# Minibinder variants against a Chromadorea DUF4440 domain-containing protein

Target sequence: MALFQEIKNRQGDFMRAFNEGDAKGAAEIYDPDGYFMPNGHSPVKGRSGIEAFFQKDMADGVSSAQIITEEVNGSGDWAFERGSYHLECGRGTESGAYLQVWKRINGVWLVHNDCFNVVQSPRKS

Starting binder: QSQIERNEDSPFPEETNLKILRIFEQQYERILEVLRREGEPPEIQEALQEGLERARKRIRELE

Predicted complex (target, then binder):
Amino acid sequence: MALFQEIKNRQGDFMRAFNEGDAKGAAEIYDPDGYFMPNGHSPVKGRSGIEAFFQKDMADGVSSAQIITEEVNGSGDWAFERGSYHLECGRGTESGAYLQVWKRINGVWLVHNDCFNVVQSPRKS
Amino acid sequence: QSQIERNEDSPFPEETNLKILRIFEQQYERILEVLRREGEPPEIQEALQEGLERARKRIRELE
Repeated sequence: MALFQEIKNRQGDFMRAFNEGDAKGAAEIYDPDGYFMPNGHSPVKGRSGIEAFFQKDMADGVSSAQIITEEVNGSGDWAFERGSYHLECGRGTESGAYLQVWKRINGVWLVHNDCFNVVQSPRKS
Repeated sequence: QSQIERNEDSPFPEETNLKILRIFEQQYERILEVLRREGEPPEIQEALQEGLERARKRIRELE
């Protein structure tokens, strides 16, 4: 299977977990030693902090995530991915851009770094 | 081996291309800082550095 499709499949696993409200399952797509790097925040290392971030998103009304893989480069057990995302919430859609580093550990691709930025915010009520 | 698929249905119209490229520049820089500090393998650092240089070149072309 081509590297692009392998990474895209893992984003499918993320979306499935997130869209079911499974913050723990969504965080398990990340490397236990990985960094979650929201714009304007210090990097968060590890699954428990990432899970807490997703739990807060869900509690704040985020109902679904769409991840669009646009570019994948890599070799061996490392890759990077650039893409776009949409988060649906009650007031509309947040859209943004991300850059992620992926690491293959025991045959499984996991997000090792996740850096993302909001490009378009939903309307404030 | 690099594999690239480009999504022609990008959610960001052409007039935001410079804004998006500056975001990617910042993202490459933030991730490279972490990778270098953690001593991660040079091949992924080099790939990201190449991505950063491509973004910077495209920014210069649009300015």

The site on this DUF4440 domain-containing protein is mostly β-sheet. Target residues Met37, Trp78, Phe80, Leu99 and Val101 offer a hydrophobic surface, while target Glu71, Arg82 and Asn117 supply polar groups. The binder meets the site with an N-terminal loop and two helices. Below, residues not marked as the target's belong to the binder.

Nothing here is measured in a lab: all structures and outcomes are computed predictions. Each round starts from the incumbent, the best design so far, and is compared with it.

## Round 1: E38I

E38I, at the end of helix 1, gives a poorer predicted binder. Glu38 rests against target Tyr35 and hydrogen-bonds to it. Isoleucine keeps the contact but cannot form the bond, which suggests that the polar interaction is useful. Glu38 stays.

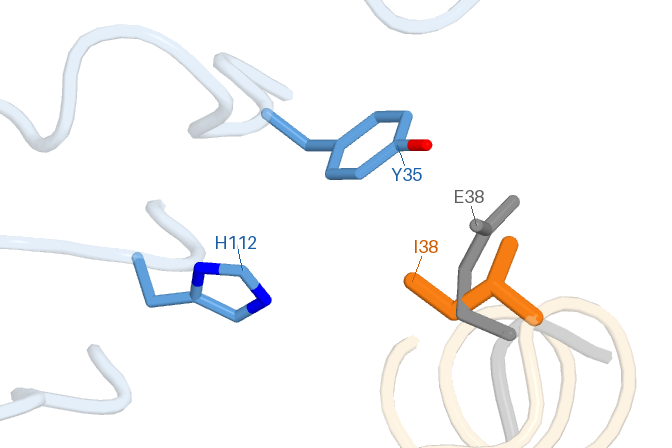
E38I beside target Tyr35 and His112, with the old side chain gray, the new one orange and target residues blue. In every panel, a dashed line is a polar contact in that particular model; only those that persist from model to model count as bonds in the text.

## Round 2: I23A

With I23A in helix 1, the design is a poorer predicted binder, and the change is dropped. Both side chains touch target Asn117, but alanine's methyl group probably covers less of the sheet. Nearby, Gln27 loses its hydrogen bond to the backbone of target Cys115.

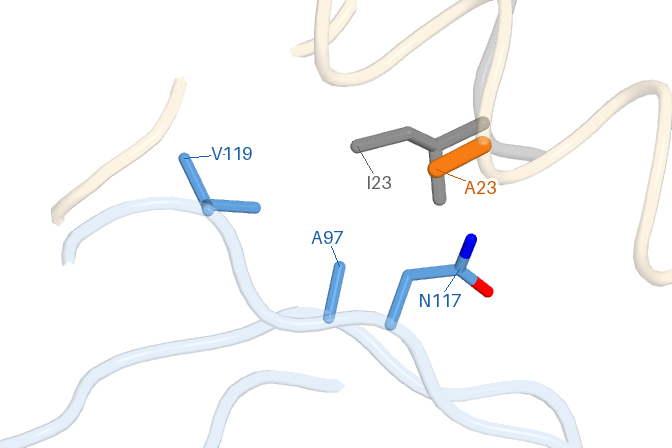
I23A with target Ala97, Asn117 and Val119.

## Round 3: I4H

I4H, in the N-terminal loop, leaves predicted binding about the same. Ile4 lies against target Glu71, whereas histidine finds no steady partner, so that contact seems to contribute little. The incumbent stands.

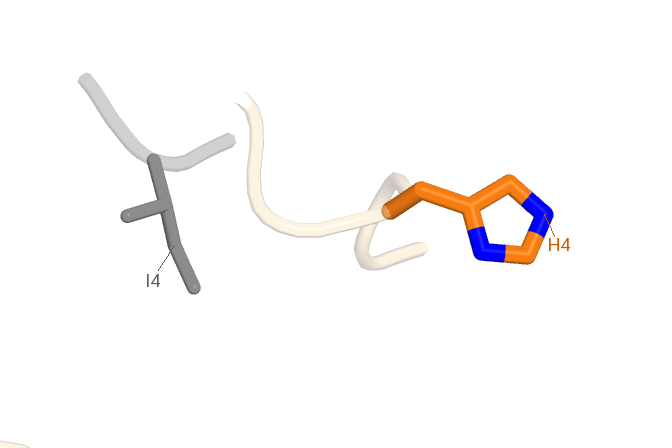
I4H, with the old binder laid onto the new pose and no target residue close enough to draw.

## Round 4: N7I

The loop change N7I yields a comparable predicted binder and is not kept. Asn7 only grazes target Glu70, and isoleucine makes no lasting contact. Glu5 and Pro11 also lose target contacts, at no evident cost.

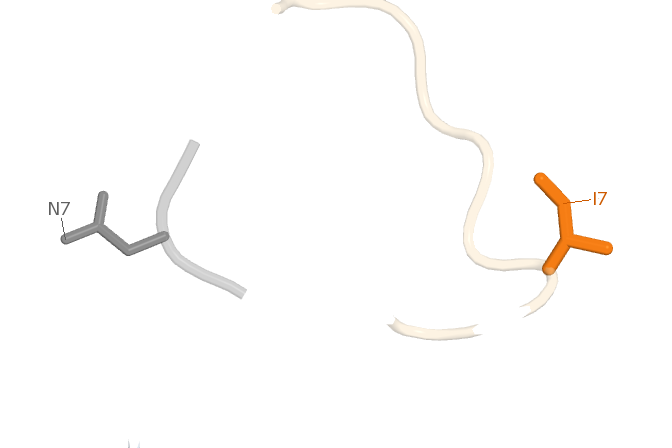
N7I, with the old binder overlaid on the new pose and no target residue in range.

## Round 5: K19W

Predicted binding is essentially unchanged by K19W in helix 1. Lysine and tryptophan both merely brush target Val119, so the large ring apparently finds nowhere to bury itself. Lys19 remains.

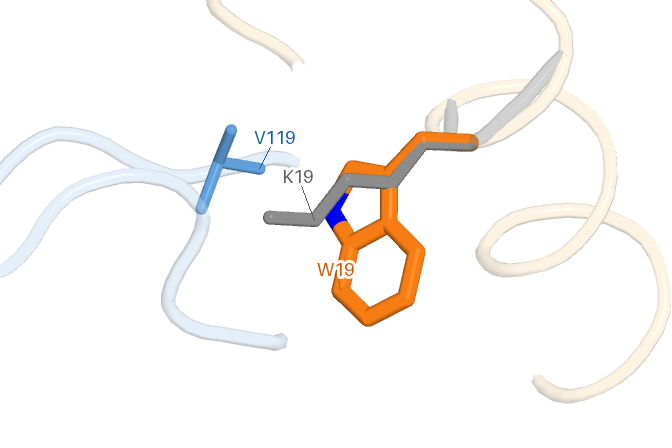
K19W near target Val119.

## Round 6: P41Y

P41Y, in the loop between the helices, makes neither a better nor a poorer predicted binder. Proline sits against target Trp78; tyrosine instead contacts and hydrogen-bonds to target Lys103, while Glu40 loses its hydrogen bond to target His112. Gains and losses may cancel, and Pro41 stays.

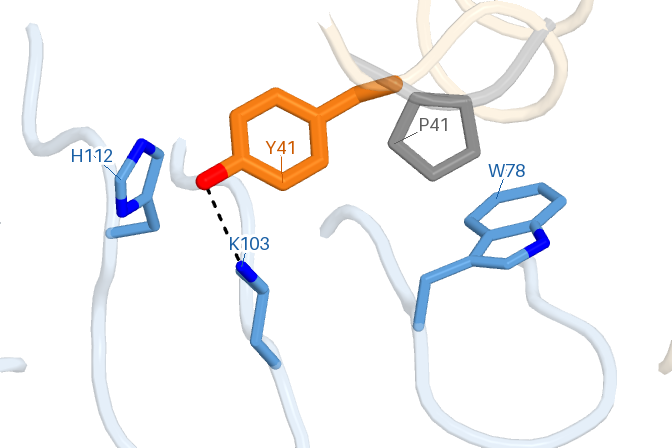
P41Y with target Trp78, Lys103 and His112.

## Round 7: F12L and I23N

Together, F12L and I23N produce a poorer predicted binder, and neither is kept. In the loop, Phe12 spreads over target Ser84, Ser95, Gly96 and Val119, whereas leucine has no steady contact. Asn23 still meets target Asn117 but offers less nonpolar surface than isoleucine. Either change could account for the decline.

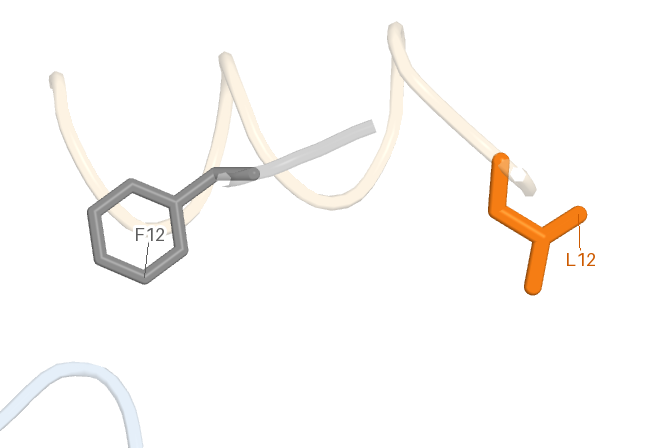
F12L, with the old binder laid onto the new pose and no target residue near enough to show.

## Round 8: P11N and Q27T

The variant with P11N and Q27T is a far poorer predicted binder and is discarded. From helix 1, Gln27 hydrogen-bonds to target Asn117 and to the backbone of target Ala97, Leu99 and Cys115. The shorter threonine touches target Leu99 and Cys115 without those bonds. Asn11 gives up proline's contacts with target Ser84 and His86, and the pose shifts. Losing the glutamine amide is a likely cause, though it is not tested alone.

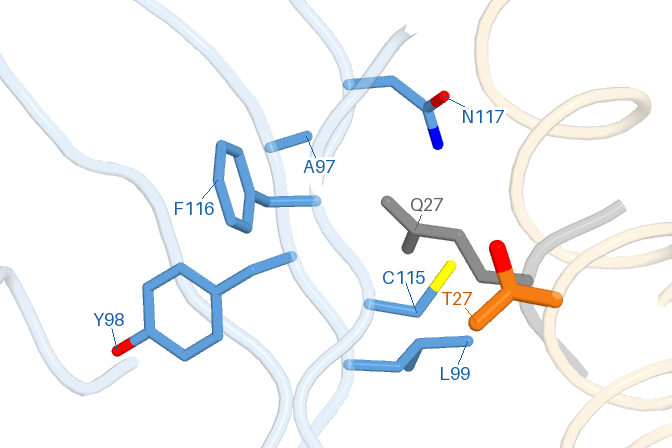
Q27T among target Ala97, Leu99, Cys115 and Asn117.

## Round 9: K19M and Y28L

K19M with Y28L, both in helix 1, gives a similar predicted binder, so the incumbent holds. Methionine skims target Val119 as lysine does. Leu28 keeps tyrosine's contact with target Leu99 but not with target Phe80, and the pose shifts. A smaller hydrophobic residue appears tolerable here.

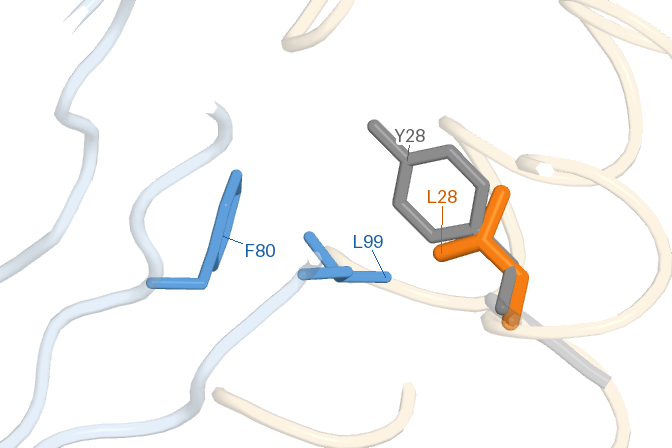
Y28L with target Phe80 and Leu99.

## Round 10: N7Y and K19R

Combining N7Y and K19R leaves predicted binding about level. Where the old residues hardly reach the target, Tyr7 now leans on target Phe4 and Arg19 hydrogen-bonds to the backbone of target Val119. These additions may be too peripheral to matter, and neither is carried forward.

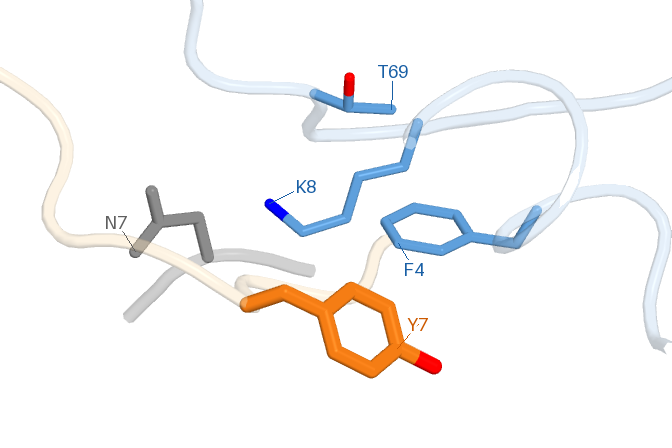
N7Y near target Phe4, Lys8 and Thr69, with the old binder laid onto the new pose.

## Round 11: Q27V and E40I

A far poorer predicted binder results from Q27V with E40I, and both are dropped. Val27 keeps glutamine's nonpolar contacts but none of its hydrogen bonds. Between the helices, Ile40 still touches target Trp78 but lacks glutamate's bond to target His112. The effects cannot be separated, although this result and round 8 both point toward a need for the Gln27 amide.

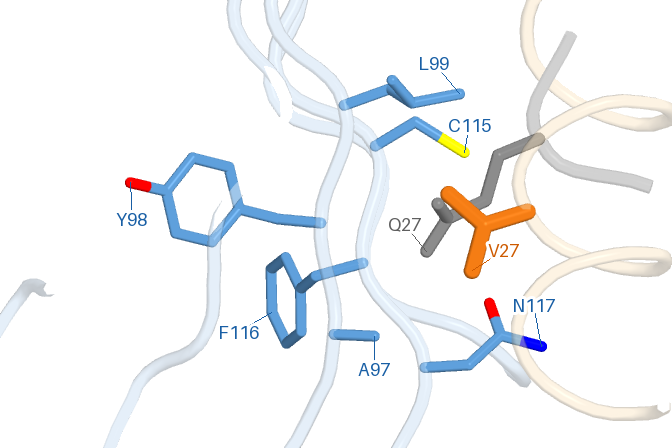
Q27V among target Tyr98, Leu99, Cys115 and Asn117.

## Round 12: V34R

V34R, in helix 1, makes a better predicted binder, which becomes the incumbent. Arginine lies against target Tyr35 and Met37, just as valine does. Its long aliphatic stem can supply nonpolar contact while its charged tip stays solvated, but the contacts do not explain the gain.

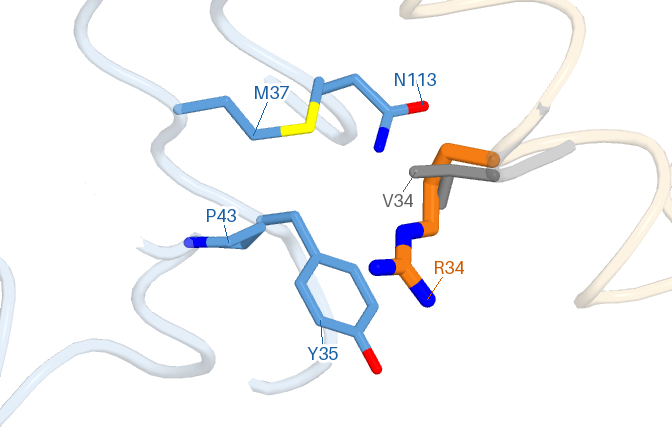
V34R with target Tyr35, Met37, Pro43 and Asn113.

## Round 13: E14A and F24H

With E14A and F24H, the design is a better predicted binder, and both changes are carried forward. In the loop, Glu14 forms a salt bridge with target Arg82 but also sits near the like-charged target Glu71; alanine removes attraction and repulsion alike. In helix 1, His24 keeps phenylalanine's contact with target Arg82 and loses target Ala97. Relief of repulsion is plausible, but neither change can be credited alone.

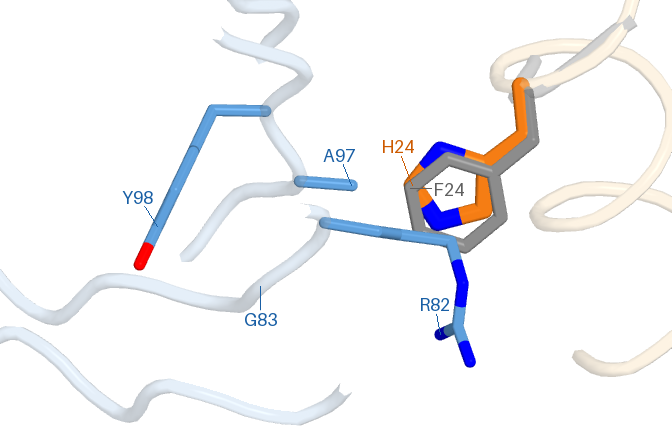
F24H with target Arg82, Gly83, Ala97 and Tyr98.

## Round 14: I44R

I44R, in helix 2, gives a far poorer predicted binder. Ile44 nestles against target Trp78, Ala79 and Val101. With arginine, the binder cannot be placed reliably, so its contacts are unknown. A long, charged side chain probably cannot be accommodated on this hydrophobic patch. Ile44 stays.

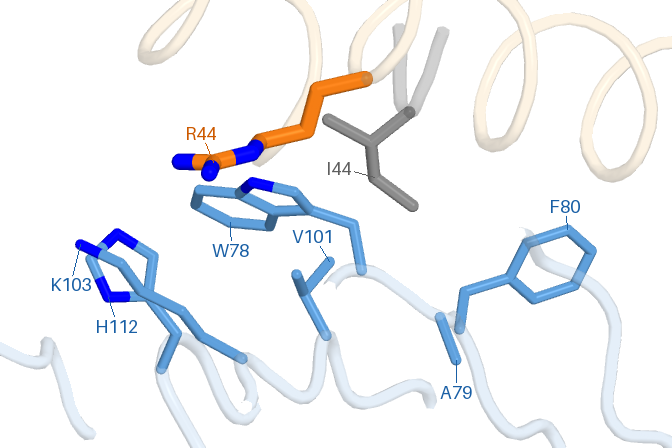
I44R near target Trp78, Ala79, Phe80 and Val101, with the variant laid onto the earlier design's pose.

## Round 15: K19M

On its own, K19M yields a roughly equivalent predicted binder and is not adopted. In this incumbent, Lys19 hydrogen-bonds to the backbone of target Val119, a residue that methionine only grazes. As in round 10, a bond here seems to matter little.

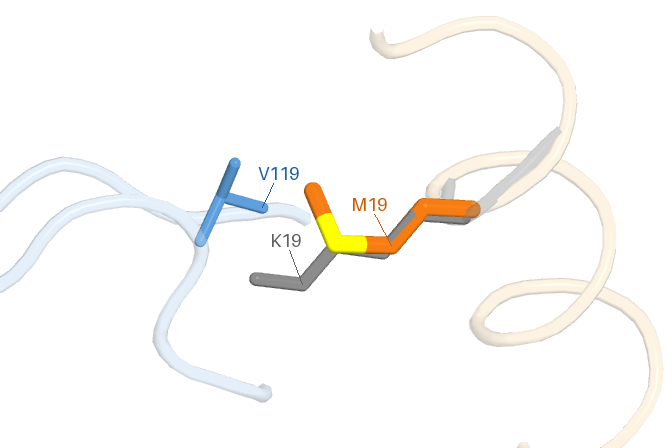
K19M beside target Val119.

## Round 16: I20E and H24Y

The helix 1 pair I20E and H24Y produces a better predicted binder, the new incumbent. Tyr24 retains histidine's contact with target Arg82, reaches target Gly83 and Ala97, and hydrogen-bonds to that glycine's backbone. Glu20 touches target Val119, as isoleucine does. The loop also rearranges, bringing Pro11 and Phe12 to target Arg82. A ring tipped with a hydroxyl may suit this stretch of sheet, though either change could contribute.

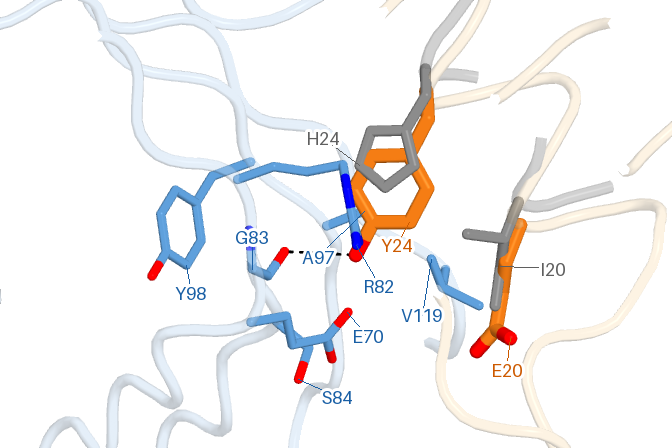
H24Y and I20E with target Arg82, Gly83, Ala97 and Val119.

## Round 17: I23M and R54S

I23M with R54S is a poorer predicted binder, and neither change is kept. Met23 extends beyond isoleucine's contact with target Asn117 to target Ala97 and Val119. In helix 2, Ser54 loses arginine's salt bridge to target Glu71. The lost charge pair may outweigh the added contacts, or methionine may itself fit less well.

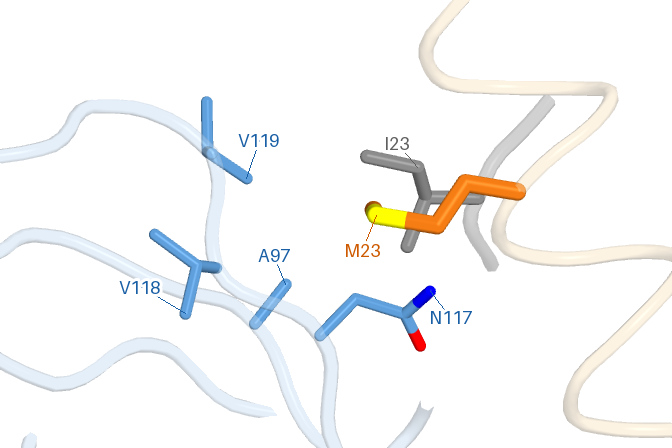
I23M with target Ala97, Asn117, Val118 and Val119.

## Round 18: E20M

E20M makes a poorer predicted binder, so Glu20 stays. Both residues lie against target Val119, leaving no clear local explanation. Elsewhere, Tyr24 loses its close packing with target Gly83 and Tyr28 its contact with target Arg82, so the effect may be indirect.

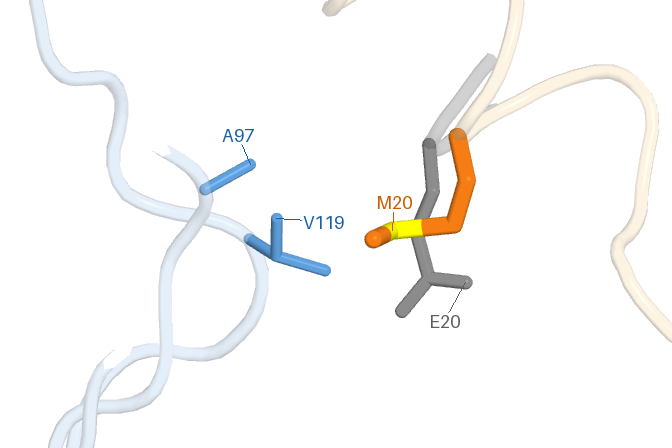
E20M with target Ala97 and Val119.

## The design with E14A, I20E, F24Y and V34R

The best design overall is the incumbent from round 16, a far better predicted binder than the start, with a confidently modelled interface.

Final binder: QSQIERNEDSPFPAETNLKELRIYEQQYERILERLRREGEPPEIQEALQEGLERARKRIRELE

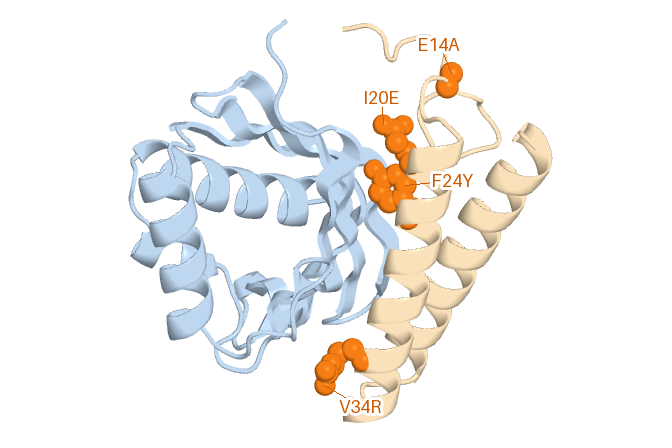
The whole final complex, with the target pale blue, the binder pale orange and side chains that differ from the start as orange spheres.

## What this target wants from a binder

The predictions favor hydrophobic side chains over the sheet's nonpolar surface. Ile44, against target Trp78 and Val101, has the clearest support. Ile31, Ala47 and Leu48 also cover that surface but are untested, and position 28 appears to accept tyrosine or leucine.

They also favor polar groups that reach the target's strands. Gln27 bonds to the backbone of target Ala97 and to target Asn117, Tyr24 to the backbone of target Gly83, and Glu40 to target His112, while Arg54 pairs with target Glu71. The evidence for each comes from paired changes. Single changes favor arginine over valine at 34, isoleucine over alanine at 23, glutamate over methionine at 20, and glutamate over isoleucine at 38, although Glu38 makes no steady contact in the final model. Positions 4, 7, 19 and 41 tolerate the replacements tried, without benefit.

The predictions argue against putting arginine at 44, shortening Gln27 or shrinking Ile23, and more tentatively against replacing Phe12 or leaving an acidic residue at 14 near target Glu71. Extra contacts at the rim do not by themselves make a better predicted binder.